The surface this nanobody covered was formed mostly by two helical stretches of its target, a ribbon-helix-helix domain-containing protein from Sneathiella. One offered an isoleucine and small alanines among charged residues, and the other presented leucines and a tyrosine.

Target sequence: MTQLSQTLVNRNISVIDPVSGQTHRTSIRLEEIEWAALRDICARENMSINEFCCKADRDERRREHSRTSRIRSAILDHYLNQNRKLDS

Starting nanobody: EVQLLESGGGEVQPGGSLRLSCAASGFTVSRSVMSWYRQAPGKQREWVSYILMMGAKVYAESVKGRFTISRDNAKNTLYLQMSSLRAEDTAVYYCAKADIGDILLPRSPSRFVWGQGTLVTVKP

Predicted structure:
């Protein structure tokens, strides 16, 4: 099995606190391929990384999961939903 | 019908440069995740680089700063520009149409489509 790079990259993003409604900065740590996928999705959807991350952060289906987990899931969901559209 | 045809391999001296090409047919390179892998004799196939659909690029640590992945949408062709070549870069280089789902959540069987490979030899 071919091993992908395990380089983790830390970046600060701005998210909206759901209680206060205020923007705050937080640090997200993802693998380099995950950041590349995120940039690619954002370019296709014409949105900023902060917008994508805020949307993922508000995913009620995964409220008990960490912010990083919700963002990773949103990245994967994007590609799975794209495949479902092609299948229909 | 998805086919990948690598070219540009050959012998080169240490510190030299080489550009590999991968002509694709049966799909659109610019709408696909494309990759380069390599395999040295007696070793496992090793990832080199990805280029994602909107152009984001990722490199293996061992080639960062020396290799550049790119594509030419008009020619439906993927490239790997290699510079500062070292003996350990000697390998058969493979072009692949990657599947991002397999990259993010590896599974078997892989849905990658592979070319036949082109040999790069860096002389001692």
């Amino acid at each position: 099995m071919t091993q992908l790079s395990q380089t983790l990259v830390n970046r600060n993003i701005s998210v909206i606190d759901p209680v206060s409604g205020q923007t705050h900065r937080t640090s997200i740590r993802l693998e380099e391929i995950e950041w590349a996928a995120l940039r690619d999705i954002c370019a296709r959807e014409n949105m900023s990384i902060n917008e994508f991350c805020c949307k993922a952060d508000r995913d009620e289906r995964r409220r008990e999961h960490s912010r990083t987990s919700r963002i990773r899931s949103a990245i994967l969901d994007h590609y799975l939903n794209q495949n479902r559209k092609l299948d229909s | 019908e998805v086919q990948l045809l690598e070219s540009g391999g050959g012998e080169v001296q240490p510190g030299g440069s080489l550009r590999l090409s991968c002509a694709a047919s049966g799909f659109t390179v610019s709408r696909s995740v494309m990759s380069w892998y390599r395999q040295a004799p007696g070793k496992q196939r090793e990832w080199v680089s990805y280029i994602l659909m909107m152009g984001a690029k990722v490199y293996a640590e061992s080639v960062k700063g020396r290799f550049t992945i790119s594509r030419d949408n008009a020619k439906n062709t993927l490239y790997l520009q290699m510079s500062s070549l070292r003996a350990e870069d000697t390998a058969v280089y493979y072009c692949a149409k990657a599947d991002i789902g397999d990259i993010l959540l590896p599974r078997s069987p892989s849905r990658f489509v592979w070319g036949q490979g082109t040999l790069v030899t860096v002389k001692p």

In the starting design, the binder's CDR2 region lay along the target helix from Glu32 to Arg44, while its CDR3 loop reached target Ile33, Leu76 and Tyr79. Numbering is sequential along each chain and follows no antibody scheme. All structures and binding effects here were computed, and would need experiments to confirm them.

With Leu104Gly in place, predicted binding fell. The binder's Leu104, in CDR3, had rested against target Leu76 and Tyr79, and the variant could not be placed reliably on the target. Glycine has no side chain, so it probably left that hydrophobic patch uncovered.

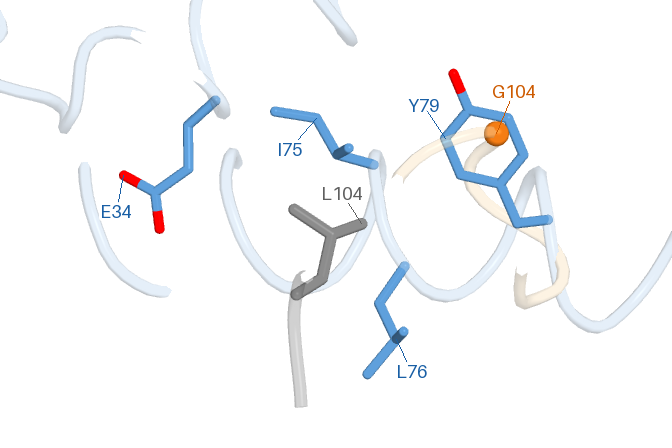
Leu104Gly laid onto the earlier pose, with the old side chain in gray, the new residue in orange and target Glu34, Ile75, Leu76 and Tyr79 in blue. Dashes in these pictures mark polar contacts in a single prediction; the text goes by what most predictions agree on, which may be fewer bonds.

Installing Leu52Lys in CDR2 gave what was expected to be a far inferior binder. The leucine had lain over target Ala36, Ala37 and Asp40. Lysine might seem a partner for the aspartate, but no dependable arrangement emerged, perhaps because burying a charge against the alanines cost too much.

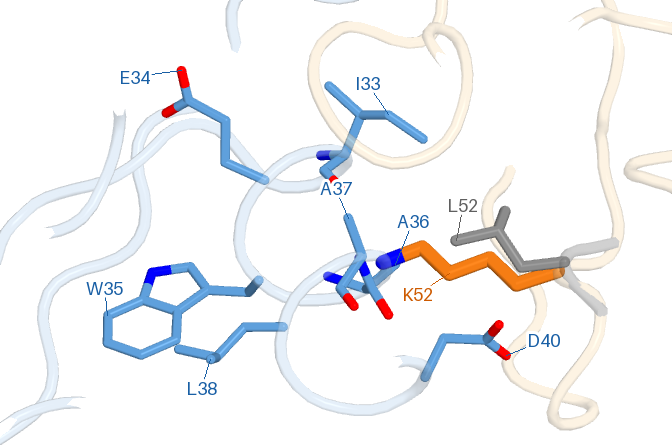
Leu52Lys overlaid on the earlier pose, near target Ile33, Ala36, Ala37 and Asp40.

For Leu52Gln, the computed verdict was a severely impaired binder. Glutamine is neutral and close to leucine in size, yet it too left the binding geometry uncertain. Together, the two substitutions suggested that the target's alanine patch needed a nonpolar partner.

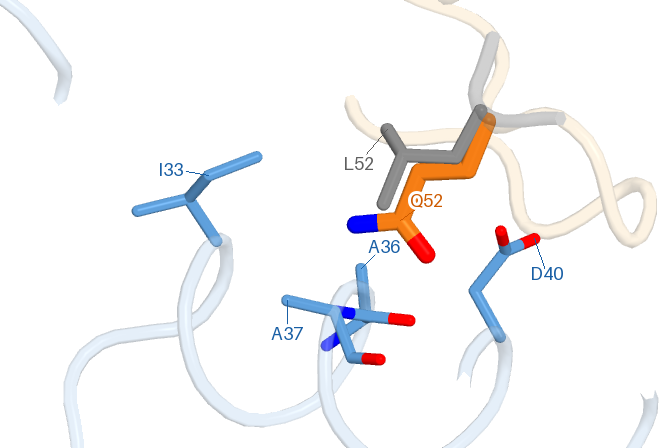
Leu52Gln overlaid on the earlier pose, with target Ile33, Ala36, Ala37 and Asp40.

In simulations of the complex, Lys57Arg bound about as favorably as the running best, still the starting design. Neither side chain at this CDR2 position made lasting contact with the target. The backbone hydrogen bond from binder Met53 to target Asp40 disappeared without evident cost, and the substitution was not kept.

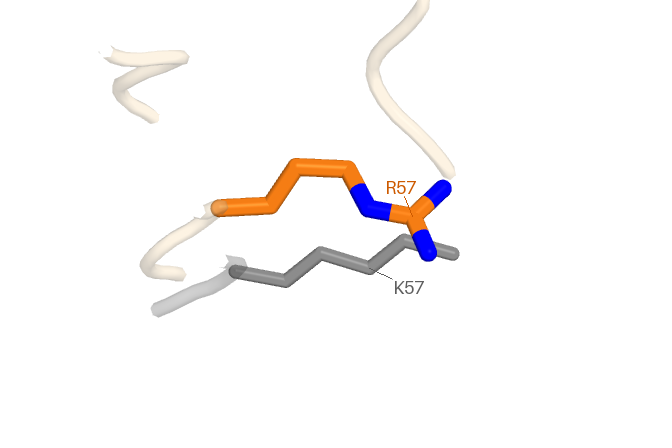
Lys57Arg, with no target residue close enough to be drawn.

Following Tyr50Phe, modelled binding was essentially unaltered. Both rings at this CDR2 position met target Ile33, and phenylalanine also reached target Leu4. The hydroxyl seemed dispensable, but removing it brought no advantage, so tyrosine stayed.

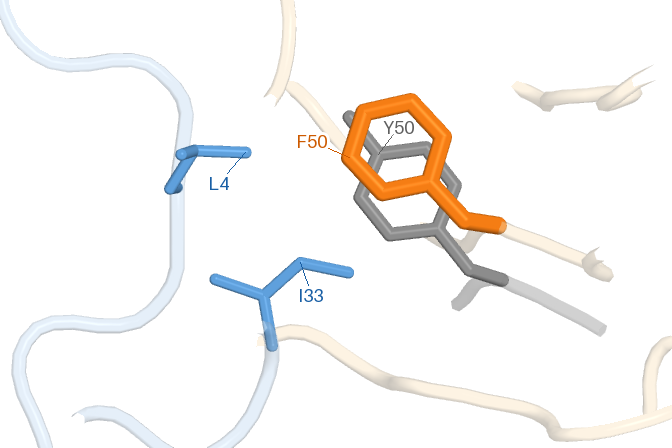
Tyr50Phe beside target Leu4 and Ile33.

As a result of Ile103Trp, predicted affinity decreased. The CDR3 isoleucine had leaned on target Ile33, whereas the tryptophan variant had no trustworthy placement. Its large double ring may have been hard to accommodate.

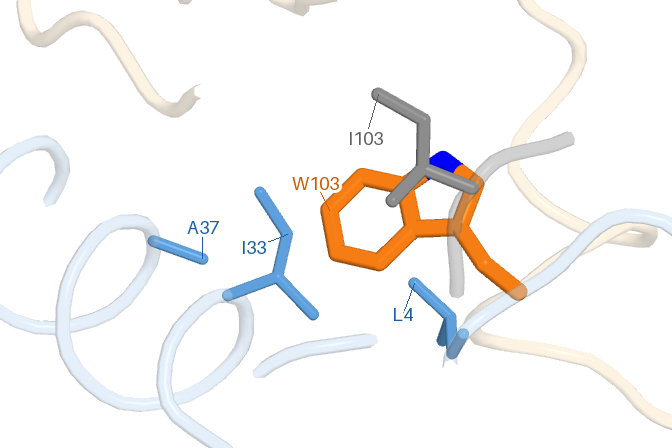
Ile103Trp with target Leu4, Ile33 and Ala37.

With Leu104Tyr in place, computed binding dropped. Leucine's fit against target Leu76 and Tyr79 gave way to an uncertain complex. Tyrosine offers plenty of hydrophobic surface, but its longer, flatter shape was plausibly a poor match.

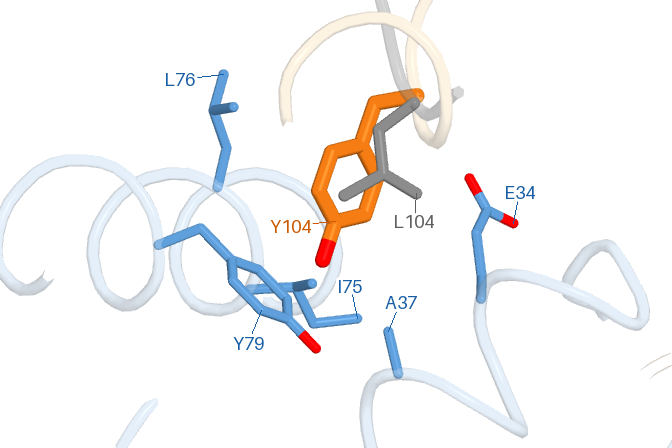
Leu104Tyr among target Glu34, Ala37, Ile75, Leu76 and Tyr79.

Carrying Leu104Lys, the nanobody was predicted to be an inferior binder. Its position on the target was unresolved, so the reason could only be inferred: a charged, flexible side chain would be a poor cover for target Leu76 and Tyr79, even with Glu34 nearby.

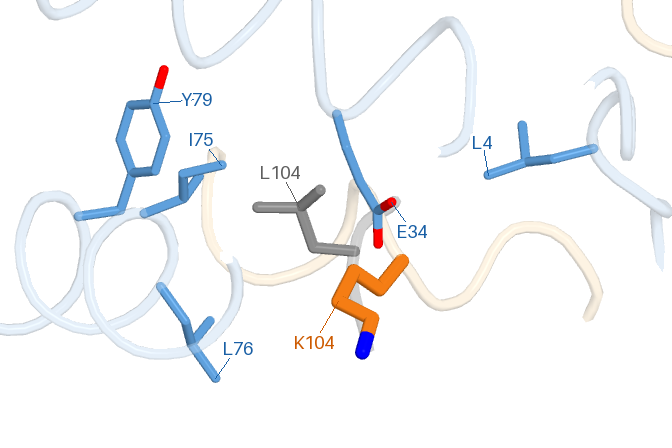
Leu104Lys laid onto the earlier pose, near target Glu34, Ile75, Leu76 and Tyr79.

The modelled verdict on Pro106Lys was an improved binder. The CDR3 proline had made no consistent contact, while lysine formed a salt bridge with target Glu31, just before the helix. That charge pairing was the likely benefit, though removing proline may also have relaxed the loop. This variant became the running best.

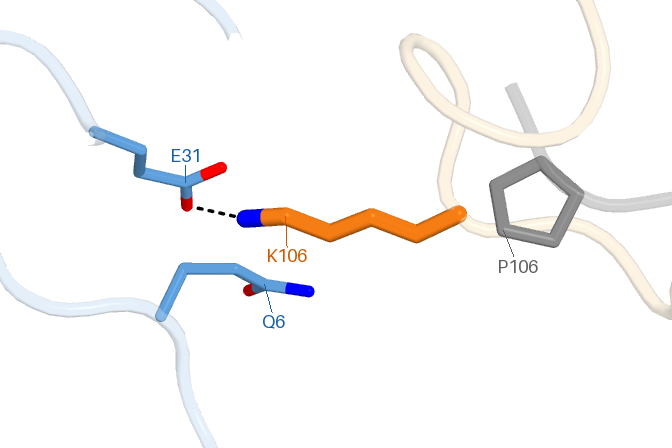
Pro106Lys with target Gln6 and Glu31.

Simulated on this new background, Leu104Val bound far less favorably than the running best. Valine only grazed target Leu76 and lost the contact with Tyr79. Although hydrophobic, it is a carbon shorter than leucine and apparently lacked the reach.

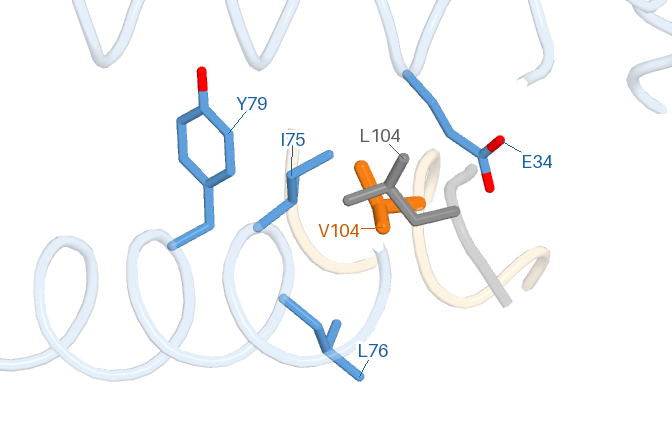
Leu104Val with target Glu34, Ile75, Leu76 and Tyr79.

After Leu104Ile, predicted binding was reduced. Isoleucine held on to target Leu76 but no longer engaged Tyr79. It has the same atoms as leucine and branches closer to the backbone, which suggested that shape mattered here as well as greasiness.

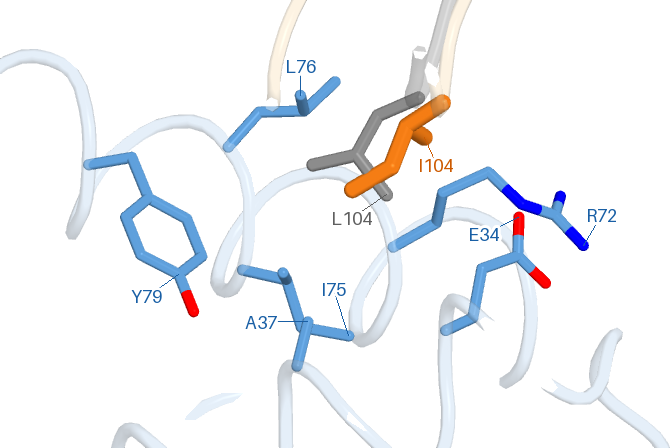
Leu104Ile among target Glu34, Ala37, Arg72, Ile75, Leu76 and Tyr79.

Leu104Asn caused computed affinity to decrease sharply. Asparagine branches where leucine does, but its polar amide presumably suited target Leu76 and Tyr79 poorly. No convincing bound structure emerged, and leucine remained.

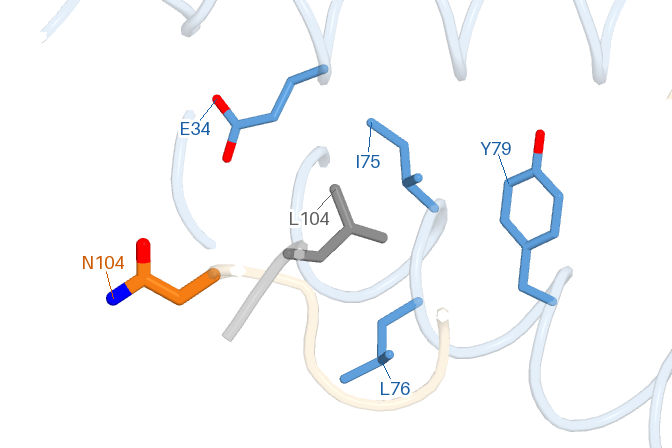
Leu104Asn near target Glu34, Ile75, Leu76 and Tyr79.

With Gly55Phe in place, predicted binding rose. In the running best, this CDR2 glycine had only brushed target Asp40. Phenylalanine settled against target Arg39 and Ala43 and made a backbone hydrogen bond to Asp40, while neighboring binder Ala56 gained both packing and a backbone hydrogen bond with the same aspartate. The ring probably covered the alanine and the arginine's hydrocarbon stem, helping to seat the loop. It was carried forward with Pro106Lys.

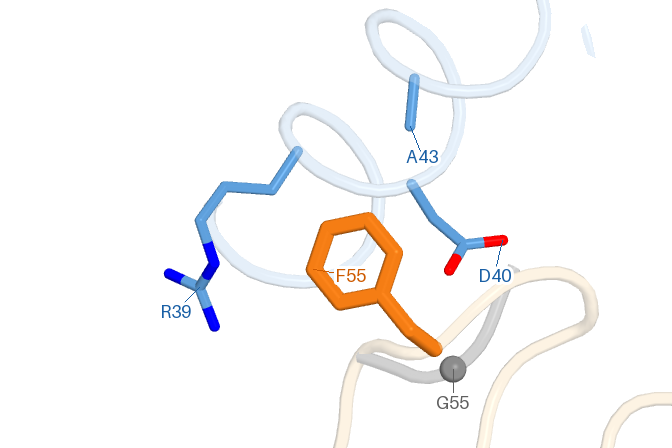
Gly55Phe beside target Arg39, Asp40 and Ala43.

With Gly101Leu installed, the nanobody was modelled as a superior binder. The CDR3 glycine had scarcely reached target Leu76, whereas leucine nestled against Tyr79 and Leu80 on that helix. Covering more of this nonpolar surface likely explained the gain, and the substitution joined the running best.

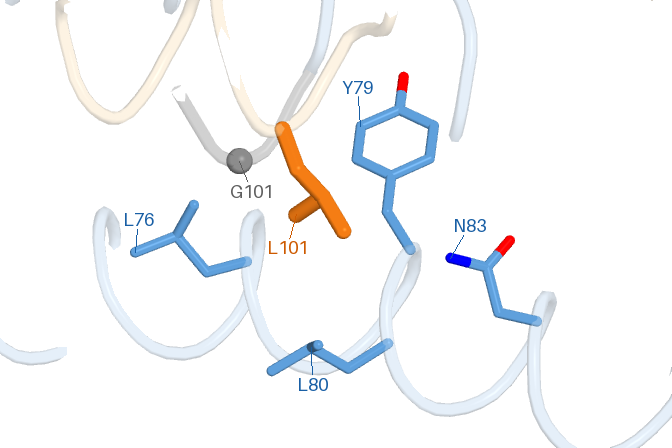
Gly101Leu with target Leu76, Tyr79, Leu80 and Asn83.

For Val58Tyr, the predicted verdict was a greatly impaired binder. The CDR2 valine had sat against target Ile33, and tyrosine met Leu4 and Glu32 instead. Binder Leu52 lost its contacts with target Ala37 and Asp40, and binder Met53 traded its backbone hydrogen bond to Asp40 for simple packing. Binder Arg31 also came close to the like charge of target Arg44. The larger ring seemed to have shifted the interface, and a new contact between binder Tyr50 and target Thr2 did not compensate.

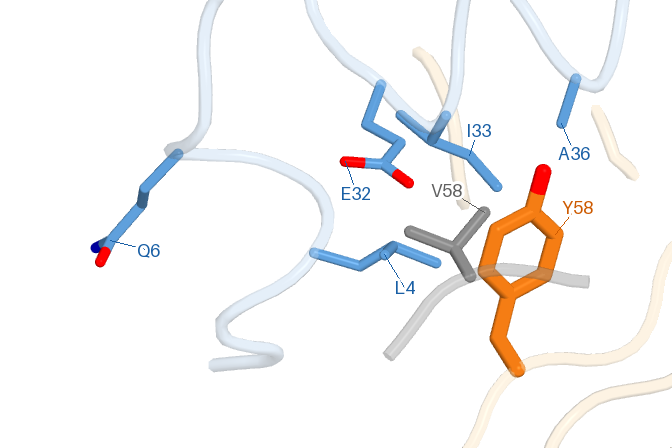
Val58Tyr among target Leu4, Gln6, Glu32, Ile33 and Ala36.

In the simulated complex, Ile100Arg bound much less favorably than the running best. Arginine kept this CDR3 position's contact with target Tyr79 and added a hydrogen bond to Asn83, while binder Tyr37 and Lys106 gained packing with target Thr2 and Glu31, respectively. However, binder Leu101 parted from target Tyr79, and binder Leu104 from target Glu34. Those losses, perhaps with the cost of a charge beside a hydrophobic patch, appeared to outweigh the gains.

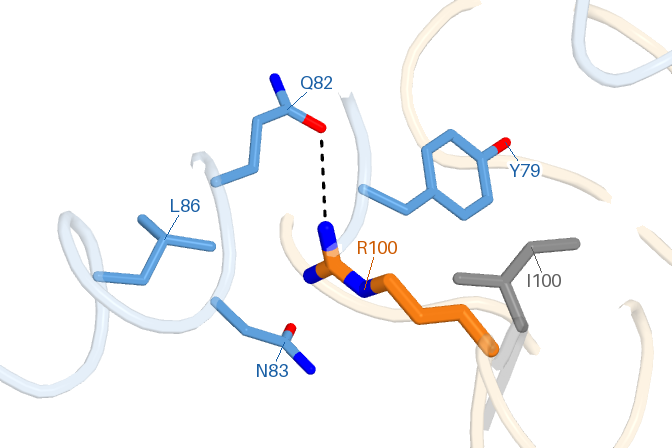
Ile100Arg with target Tyr79, Gln82, Asn83 and Leu86.

Following Tyr50Thr, computed binding was about unchanged. Threonine gave up the contact with target Ile33, while binder Trp47 picked up target Ser5 and binder Ile103 picked up target Leu4. These may have offset the loss, or the ring may have contributed little. Tyrosine was retained.

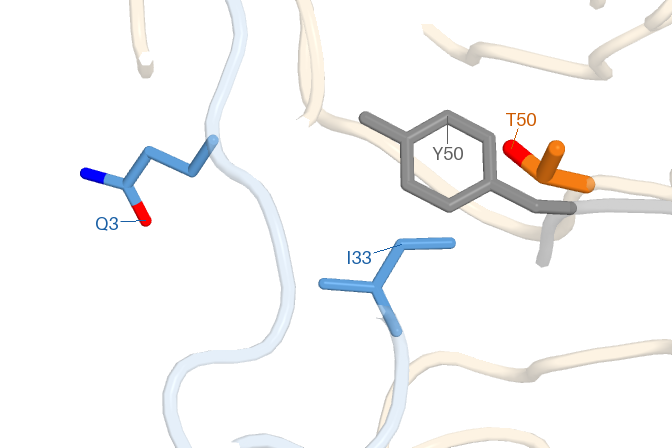
Tyr50Thr near target Gln3 and Ile33.

The best design overall was Gly55Phe/Gly101Leu/Pro106Lys. It was predicted to bind far better than the starting nanobody, with a confidently modelled interface.

Its sequence: EVQLLESGGGEVQPGGSLRLSCAASGFTVSRSVMSWYRQAPGKQREWVSYILMMFAKVYAESVKGRFTISRDNAKNTLYLQMSSLRAEDTAVYYCAKADILDILLKRSPSRFVWGQGTLVTVKP

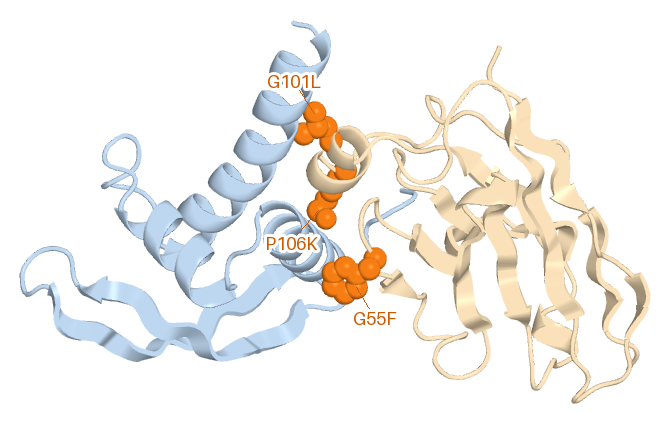
The whole final complex, with the target in pale blue, the binder in pale orange and the Gly55Phe/Gly101Leu/Pro106Lys side chains as orange spheres.

For this target, the predictions favored nonpolar side chains fitted closely to both helices. In the binder's CDR2, that meant Leu52 over target Ala36 and Ala37, Phe55 against target Arg39 and Ala43, and compact Val58 beside target Ile33, with the backbone of binder residues 53 to 56 hydrogen bonding to target Asp40. In CDR3, they favored aliphatic Ile100, Leu101 and Leu104 across the target's Leu76, Tyr79 and Leu80 patch, Ile103 against target Ile33, and positively charged Lys106 opposite target Glu31.

Binder positions 50 and 57 tolerated the substitutions tried without benefiting from them. The predictions argued against polar or charged side chains at binder position 52, arginine at 100, and bulky aromatics at 58 or 103. At 104 they preferred leucine to every alternative tried, even isoleucine.